# Nanobody design against a bacterial (2Fe-2S) ferredoxin domain-containing protein

Target sequence: MARPYQKLVFVCVHGRTCPLQGSLDTCDALRQLVTLAGLRDRIRIVKSGCLAQCGHGPMVAIEPDGAWYCGVTEADAERLFEGPILNDSPLTELLYQPASSGKNVLPPDRWPIPPL

Starting nanobody, numbered sequentially along the chain: QVQLVESGGGLAQAGGSLRLSCAASGRTDSIKVVAWFRQPPGKEREFVAAGLWRRGGGYYADSVKGRFTISRDNAKNTVYLQMNSLKPEDTAVYYCAAALRVGLDDEGRYDYWGQGTQVTVSS

Here is the predicted structure of the unmutated complex.
Amino acid sequence: MARPYQKLVFVCVHGRTCPLQGSLDTCDALRQLVTLAGLRDRIRIVKSGCLAQCGHGPMVAIEPDGAWYCGVTEADAERLFEGPILNDSPLTELLYQPASSGKNVLPPDRWPIPPL
Amino acid sequence: QVQLVESGGGLAQAGGSLRLSCAASGRTDSIKVVAWFRQPPGKEREFVAAGLWRRGGGYYADSVKGRFTISRDNAKNTVYLQMNSLKPEDTAVYYCAAALRVGLDDEGRYDYWGQGTQVTVSS
Repeated sequence: MARPYQKLVFVCVHGRTCPLQGSLDTCDALRQLVTLAGLRDRIRIVKSGCLAQCGHGPMVAIEPDGAWYCGVTEADAERLFEGPILNDSPLTELLYQPASSGKNVLPPDRWPIPPL
Repeated sequence: QVQLVESGGGLAQAGGSLRLSCAASGRTDSIKVVAWFRQPPGKEREFVAAGLWRRGGGYYADSVKGRFTISRDNAKNTVYLQMNSLKPEDTAVYYCAAALRVGLDDEGRYDYWGQGTQVTVSS
């Protein structure tokens, strides 16, 4: 089966929490790493809508790998790129372990502060 | 702090090749991105190519894509620019630059610069 990309890397940049946790910076850093590695034709960094894991972000999901990562800040982008994205080597410290299938939303009092 | 020294410039004929080198010294493990810029006579400095410090691949300006290749020798802390199918418009002073943060073709994001090496391509 032909695919236009070897991997899609979904970075949750919408919803109520992931943007407040810095997901846009994470997305931008990953896109620059892919570009500087000359891999824009093989790896696509996708700005995604809410992944329904509010409070655990920034959330990153890698397909077709099927691995999800939580708390992925801009500072973690290089390690995520080097390990899971380039070398299929899990970044185990940030590997997401959801409490249940489907939606996993932290209570609002556990969401990132500061207040707006 | 990082020091960068370019070499390998000189005179080439159109259609020829040159290989530029950029040797890095100092705190080289702090480098994230390395790039080549050039300043043609009477023009502003322009982006040529960039890549990650320790990994293969690169990103190229459209005017050099397919003709120039950035590469490196990690053991020597040296970055190369292989310039093939040279054209008279490639005539410029070529600069090596290094950034401590990931960045693309914006010269303002580069923290360290070499002194430049002249490349002259005759018709």

Every structure here is computed, as is every verdict on binding drawn from it; nothing is measured.

## Design 1: G57N and L104I

Together, G57N and L104I push predicted binding far below that of the reference, the best design so far, which here is the starting nanobody. In the reference, G57 in CDR2 grazes target L36 and A37, while L104 in CDR3 rests against target Q32, T35 and L36. The variant has no reliable pose, and neither change can be singled out.

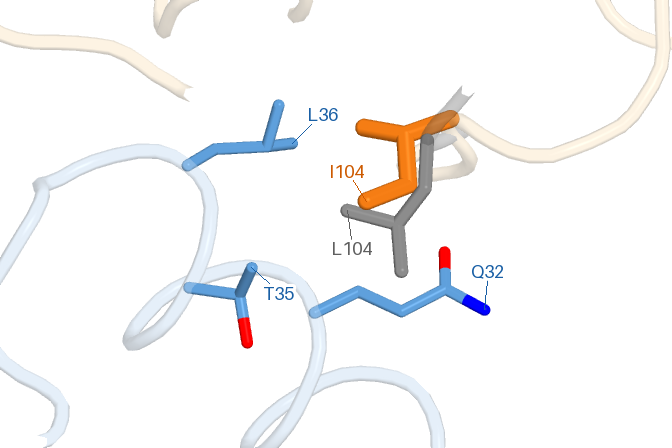
L104I beside target Q32, T35 and L36, with the old side chain gray, the new one orange and target residues blue. The close-ups each come from a single predicted structure, whose polar contacts are dashed; the text goes by what most predictions agree on, which may be fewer bonds.

## Design 2: R55F and G58S

The R55F/G58S variant is predicted to bind much less tightly than the reference. R55 in CDR2 contacts target L86 and forms a salt bridge with E82, which phenylalanine cannot do. Serine adds a side chain where G58 skims target residues 35 to 38. Either could matter, but no dependable pose emerges.

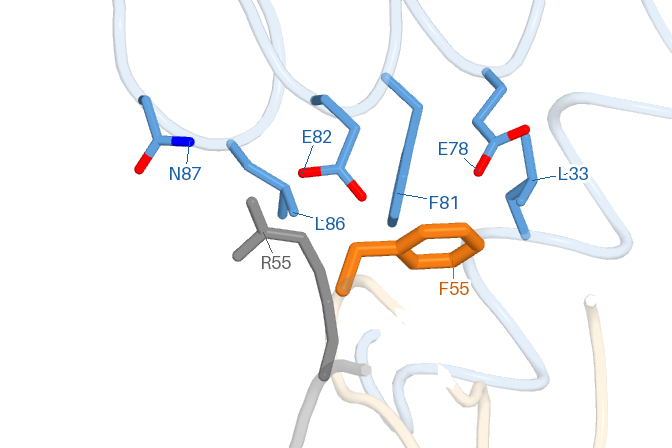
R55F laid onto the reference pose, near target E82 and L86.

## Design 3: A50V and Y59T

With A50V and Y59T, both in CDR2, expected affinity is far lower than the reference's. A50 lightly touches target L36, and Y59 lies against T35. Valine adds bulk at one site and threonine removes a ring at the other, but the uncertain pose leaves the cause open.

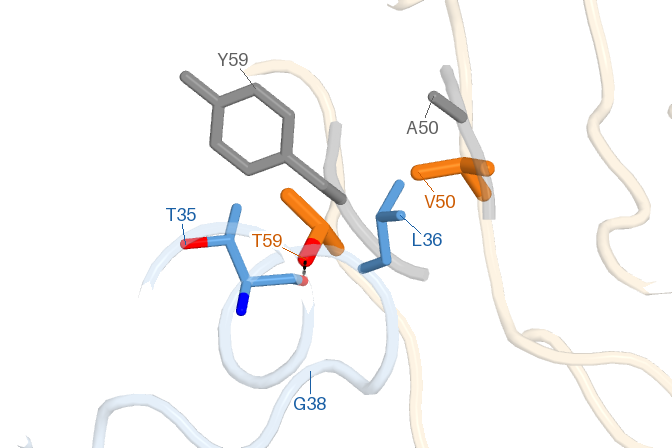
Y59T and A50V with target T35, L36 and G38.

## Design 4: G58T and G108E

The predicted outcome for G58T with G108E is a large loss against the reference. G108 in CDR3 has no lasting target contact, whereas G58 lies close to target L36 and its neighbors. Threonine may crowd that spot, though the complex cannot be placed reliably and glutamate could also disturb CDR3.

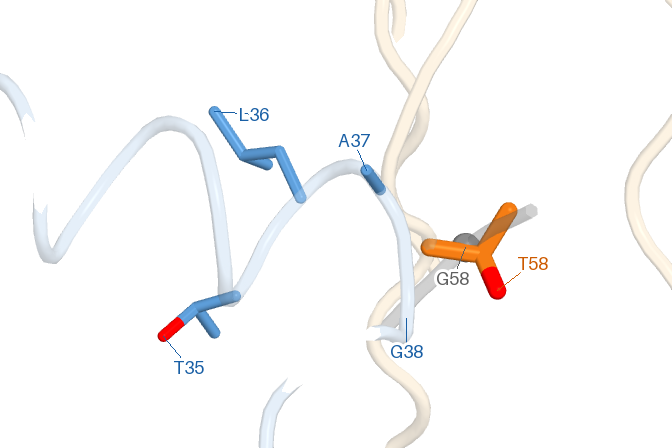
G58T laid onto the reference pose, beside target T35, L36, A37 and G38.

## Design 5: G57W and Y59S

G57W and Y59S drive modelled binding sharply downward. The largest side chain replaces a glycine bordering target L36 and A37, while serine removes the ring resting on T35. Crowding and lost contact are both plausible, with no trustworthy pose to distinguish them.

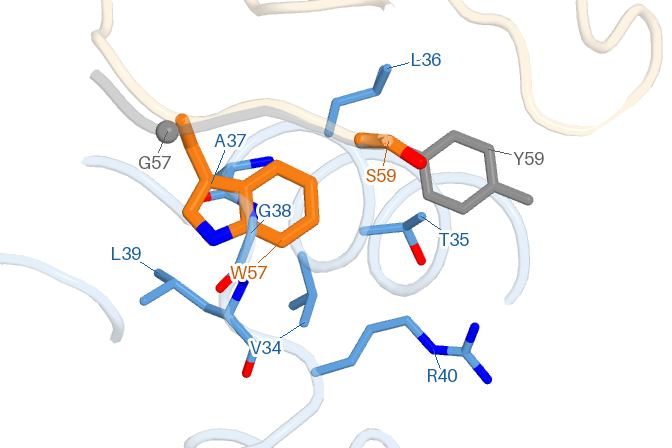
G57W and Y59S laid onto the reference pose, along target V34 to R40.

## Design 6: G58P

The G58P complex is predicted to be less tightly bound than the reference. Proline restricts the backbone and lacks an amide hydrogen. The variant's pose is unresolved, but this lone change suggests that CDR2 needs glycine's flexibility or small size to pass target L36.

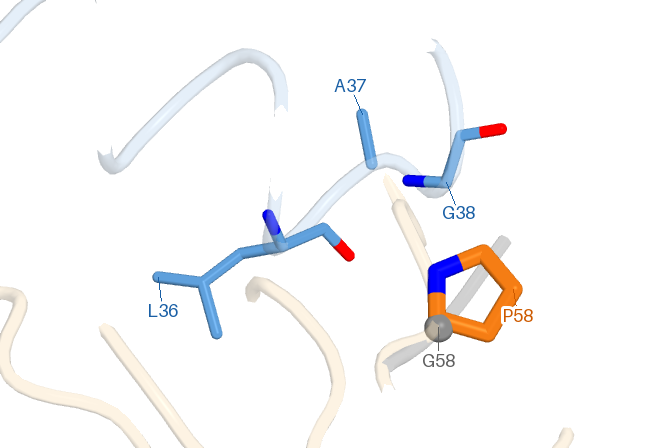
G58P laid onto the reference pose, beside target L36, A37 and G38.

## Design 7: G103T and R109K

For G103T with R109K, both in CDR3, predicted affinity is higher. G103 brushes target Q32 and L36, while T103 brushes only L36. Neither arginine nor lysine at 109 holds a target contact, and nanobody R55 stops packing against E82. These contacts do not explain the gain. Both changes enter the reference.

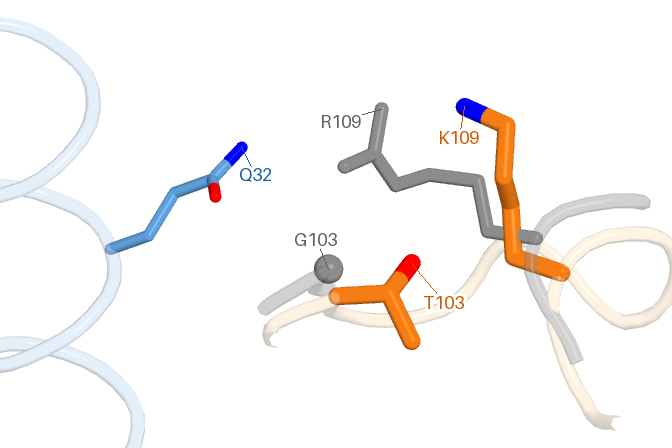
G103T and R109K, with target Q32.

## Design 8: Y59V

The computed outcome for Y59V is roughly a wash. Tyrosine contacts target T35, and valine reaches both T35 and L36. A compact nonpolar side chain apparently serves about as well as the ring. The reference keeps Y59.

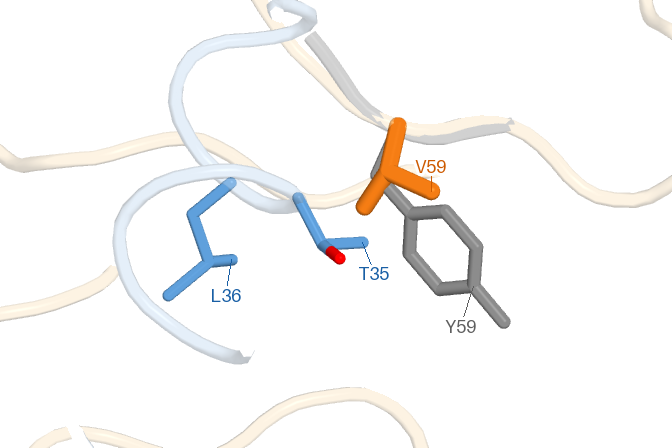
Y59V beside target T35 and L36.

## Design 9: G51Y

G51Y sends predicted binding steeply downward. G51 in CDR2 just reaches target L36, but tyrosine makes no stable contact. Although nanobody L52 gains target L33, it loses A37; nanobody V33 also leaves L36, and K32 stops packing against E78. The ring probably displaces neighbors that do the binding.

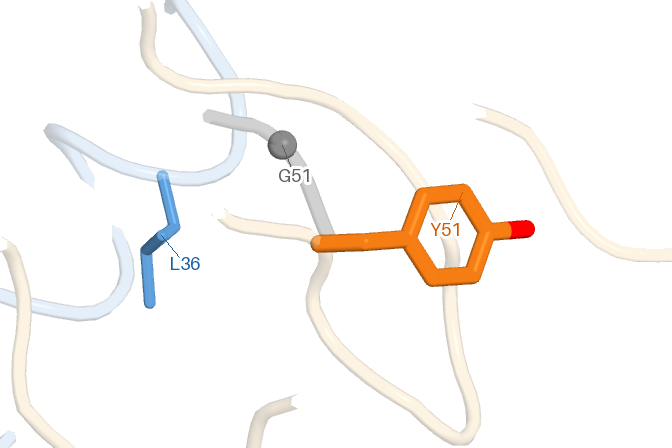
G51Y near target L36.

## Design 10: K32H and L52F

The K32H/L52F variant is expected to bind less tightly than the reference. In CDR1, histidine keeps contact with target E78 but trades lysine's salt bridge for a hydrogen bond. In CDR2, phenylalanine adds target L33 to leucine's L36 and A37. Nanobody V102 gains A29, while R55 loses L86. The weakened charge pairing may outweigh the added contacts, though the changes are not separated.

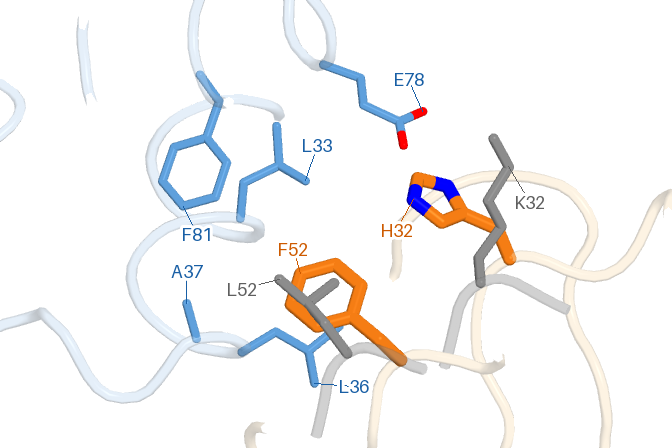
L52F and K32H with target L33, L36, A37, E78 and F81.

## Design 11: V102L

With V102L, modelled affinity is higher than the reference's. Valine at this CDR3 position contacts target Q32 and L33; the longer leucine keeps both and reaches A29. Nanobody L52 also gains L33. Fuller nonpolar coverage of this helix probably accounts for the gain, and L102 joins the reference.

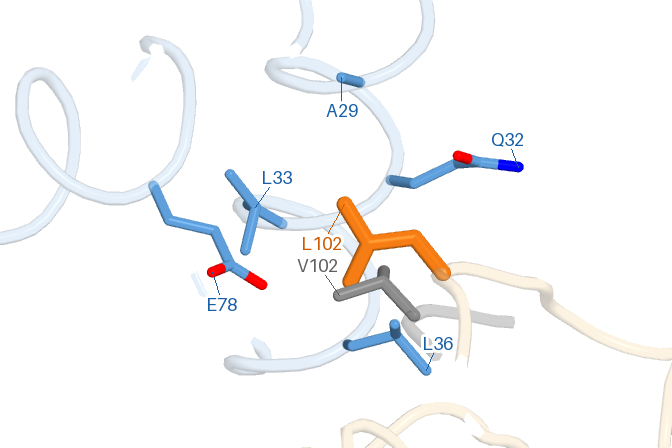
V102L with target A29, Q32, L33, L36 and E78.

## Design 12: G51Y and R55E

For G51Y with R55E, the predicted outcome is a heavy loss. Glutamate replaces an arginine resting on target L86 and may be repelled by nearby E82. However, no credible pose results, and G51Y is already very damaging alone, so little can be concluded about R55E.

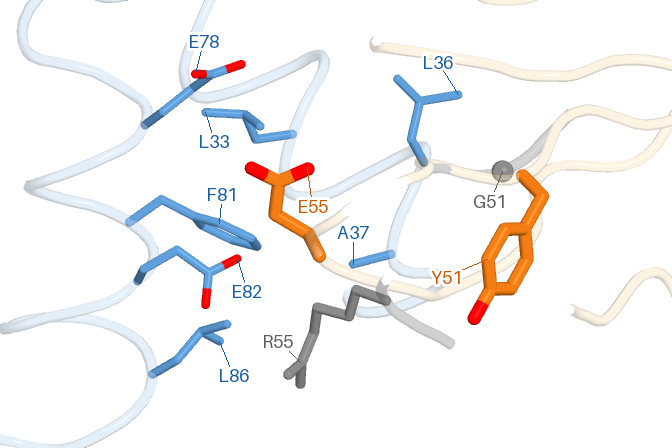
R55E and G51Y laid onto the reference pose, near target L36, E82 and L86.

## Design 13: L52R and Y59V

L52R and Y59V leave predicted binding about where it is. Arginine keeps leucine's contacts with target L33 and L36, exchanges A37 for F81, and forms salt bridges with E78 and E82. V59 again adds L36 to T35, while nanobody R55 loses L86. The cost of shedding water from charged groups may cancel the new bridges. The reference stands.

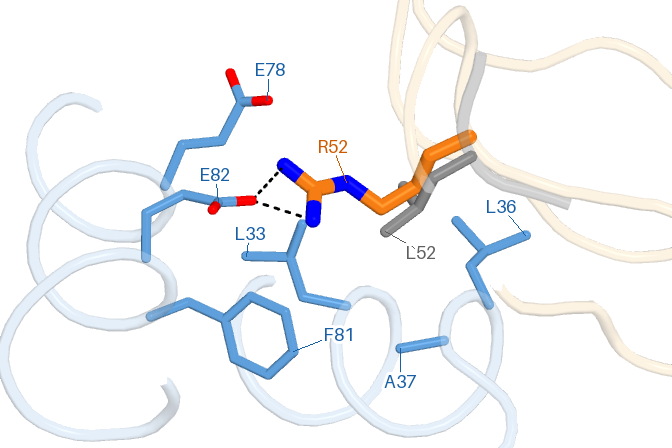
L52R among target L33, L36, A37, E78, F81 and E82.

## Design 14: R55L and L104I

The R55L/L104I complex is predicted to be more tightly bound than the reference. Position 55 moves from target L86 to F81 and E82, and neighboring nanobody R54 forms a salt bridge with E82, although K32 stops packing against E78. I104 retains leucine's contacts with target Q32, T35 and L36.

Leucine against the F81 ring, with R54 supplying the charge, is a plausible explanation, but neither change is isolated. Both enter the reference. The tolerance of I104 here also points to G57N as the likelier problem in design 1.

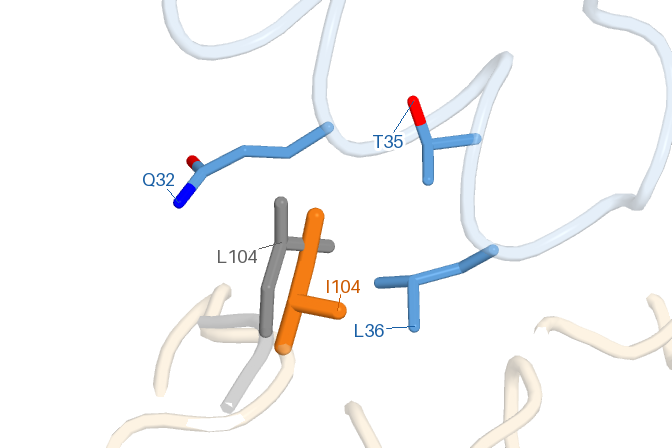
L104I beside target Q32, T35 and L36.

## Design 15: G58D

Expected affinity with G58D is lower. In the reference, the G58 backbone now forms a hydrogen bond with the backbone of target L36. Aspartate keeps that bond, and nanobody R54 gains a salt bridge with E78, so contacts do not explain the loss. Such a close approach may simply leave any side chain awkwardly placed.

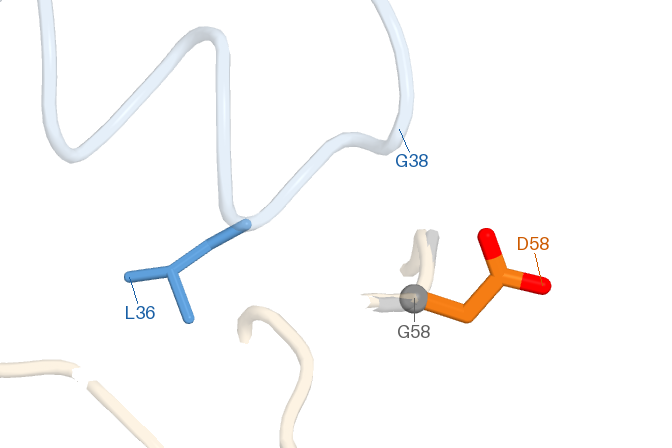
G58D beside target L36 and G38.

## Design 16: Y59L and L102N

The computed outcome for Y59L with L102N is a loss. L59 preserves contact with target T35. N102 contacts Q32 and L36 and makes a backbone hydrogen bond to Q32, but gives up A29 and L33. Nanobody I104 loses Q32, while R54 gains a salt bridge with E78. Given the benefit of V102L alone, the lost nonpolar coverage is the likelier cause.

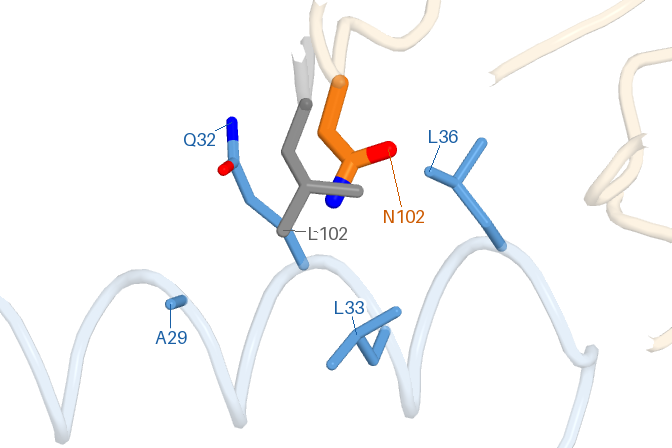
L102N with target A29, Q32, L33 and L36.

## Design 17: L55Y and G57M

L55Y and G57M push predicted binding downward. Tyrosine keeps target F81 and E82, adds L86 and forms a hydrogen bond with E82. Methionine settles against A37, which glycine only grazes. The richer contacts do not account for the decline; added bulk at either position may strain CDR2.

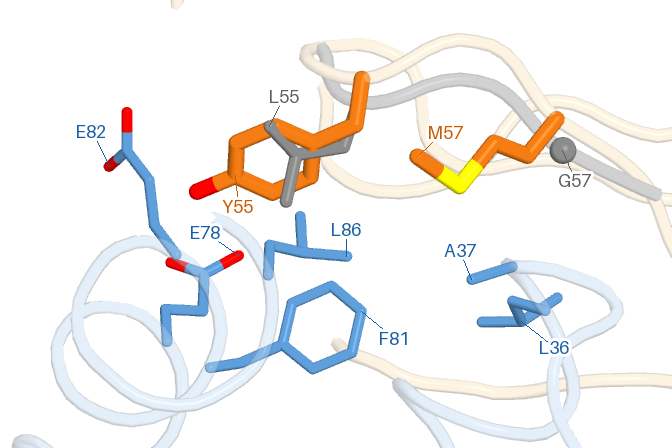
L55Y and G57M with target L36, A37, E78, F81, E82 and L86.

## The best design

Design 14 is the best overall, carrying R55L, V102L, G103T, L104I and R109K. It has a confidently modelled interface and is predicted to bind far better than the starting nanobody.

Final sequence: QVQLVESGGGLAQAGGSLRLSCAASGRTDSIKVVAWFRQPPGKEREFVAAGLWRLGGGYYADSVKGRFTISRDNAKNTVYLQMNSLKPEDTAVYYCAAALRLTIDDEGKYDYWGQGTQVTVSS

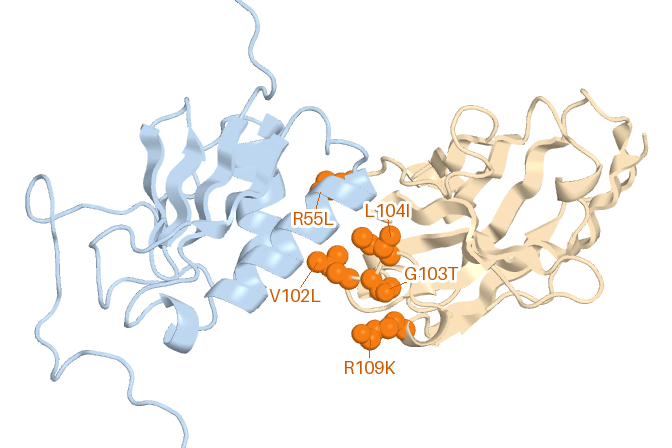
The final complex, with the target pale blue, the nanobody pale orange and side chains that differ from the start as orange spheres.

## What the target wants from a binder

The predictions favor nonpolar side chains over the target helix bearing A29, Q32, L33, T35, L36 and A37. Nanobody V33, L52, L102 and I104 cover it, with the clearest evidence for leucine at 102. Position 59, against target T35, accepts tyrosine or valine.

At target E78, F81 and E82, the favored arrangement is a leucine flanked by positive charges: nanobody L55 lies against F81, while K32 pairs with E78 and R54 with E82. Additional salt bridges do not necessarily improve predicted binding.

The predictions also favor keeping the CDR2 glycines at 51, 57 and 58, beside target L36. Every design replacing one fares worse, although position 57 is never changed alone. Avoid bulk at these sites, and be wary of a polar side chain at 102 or of removing the charge at nanobody position 32.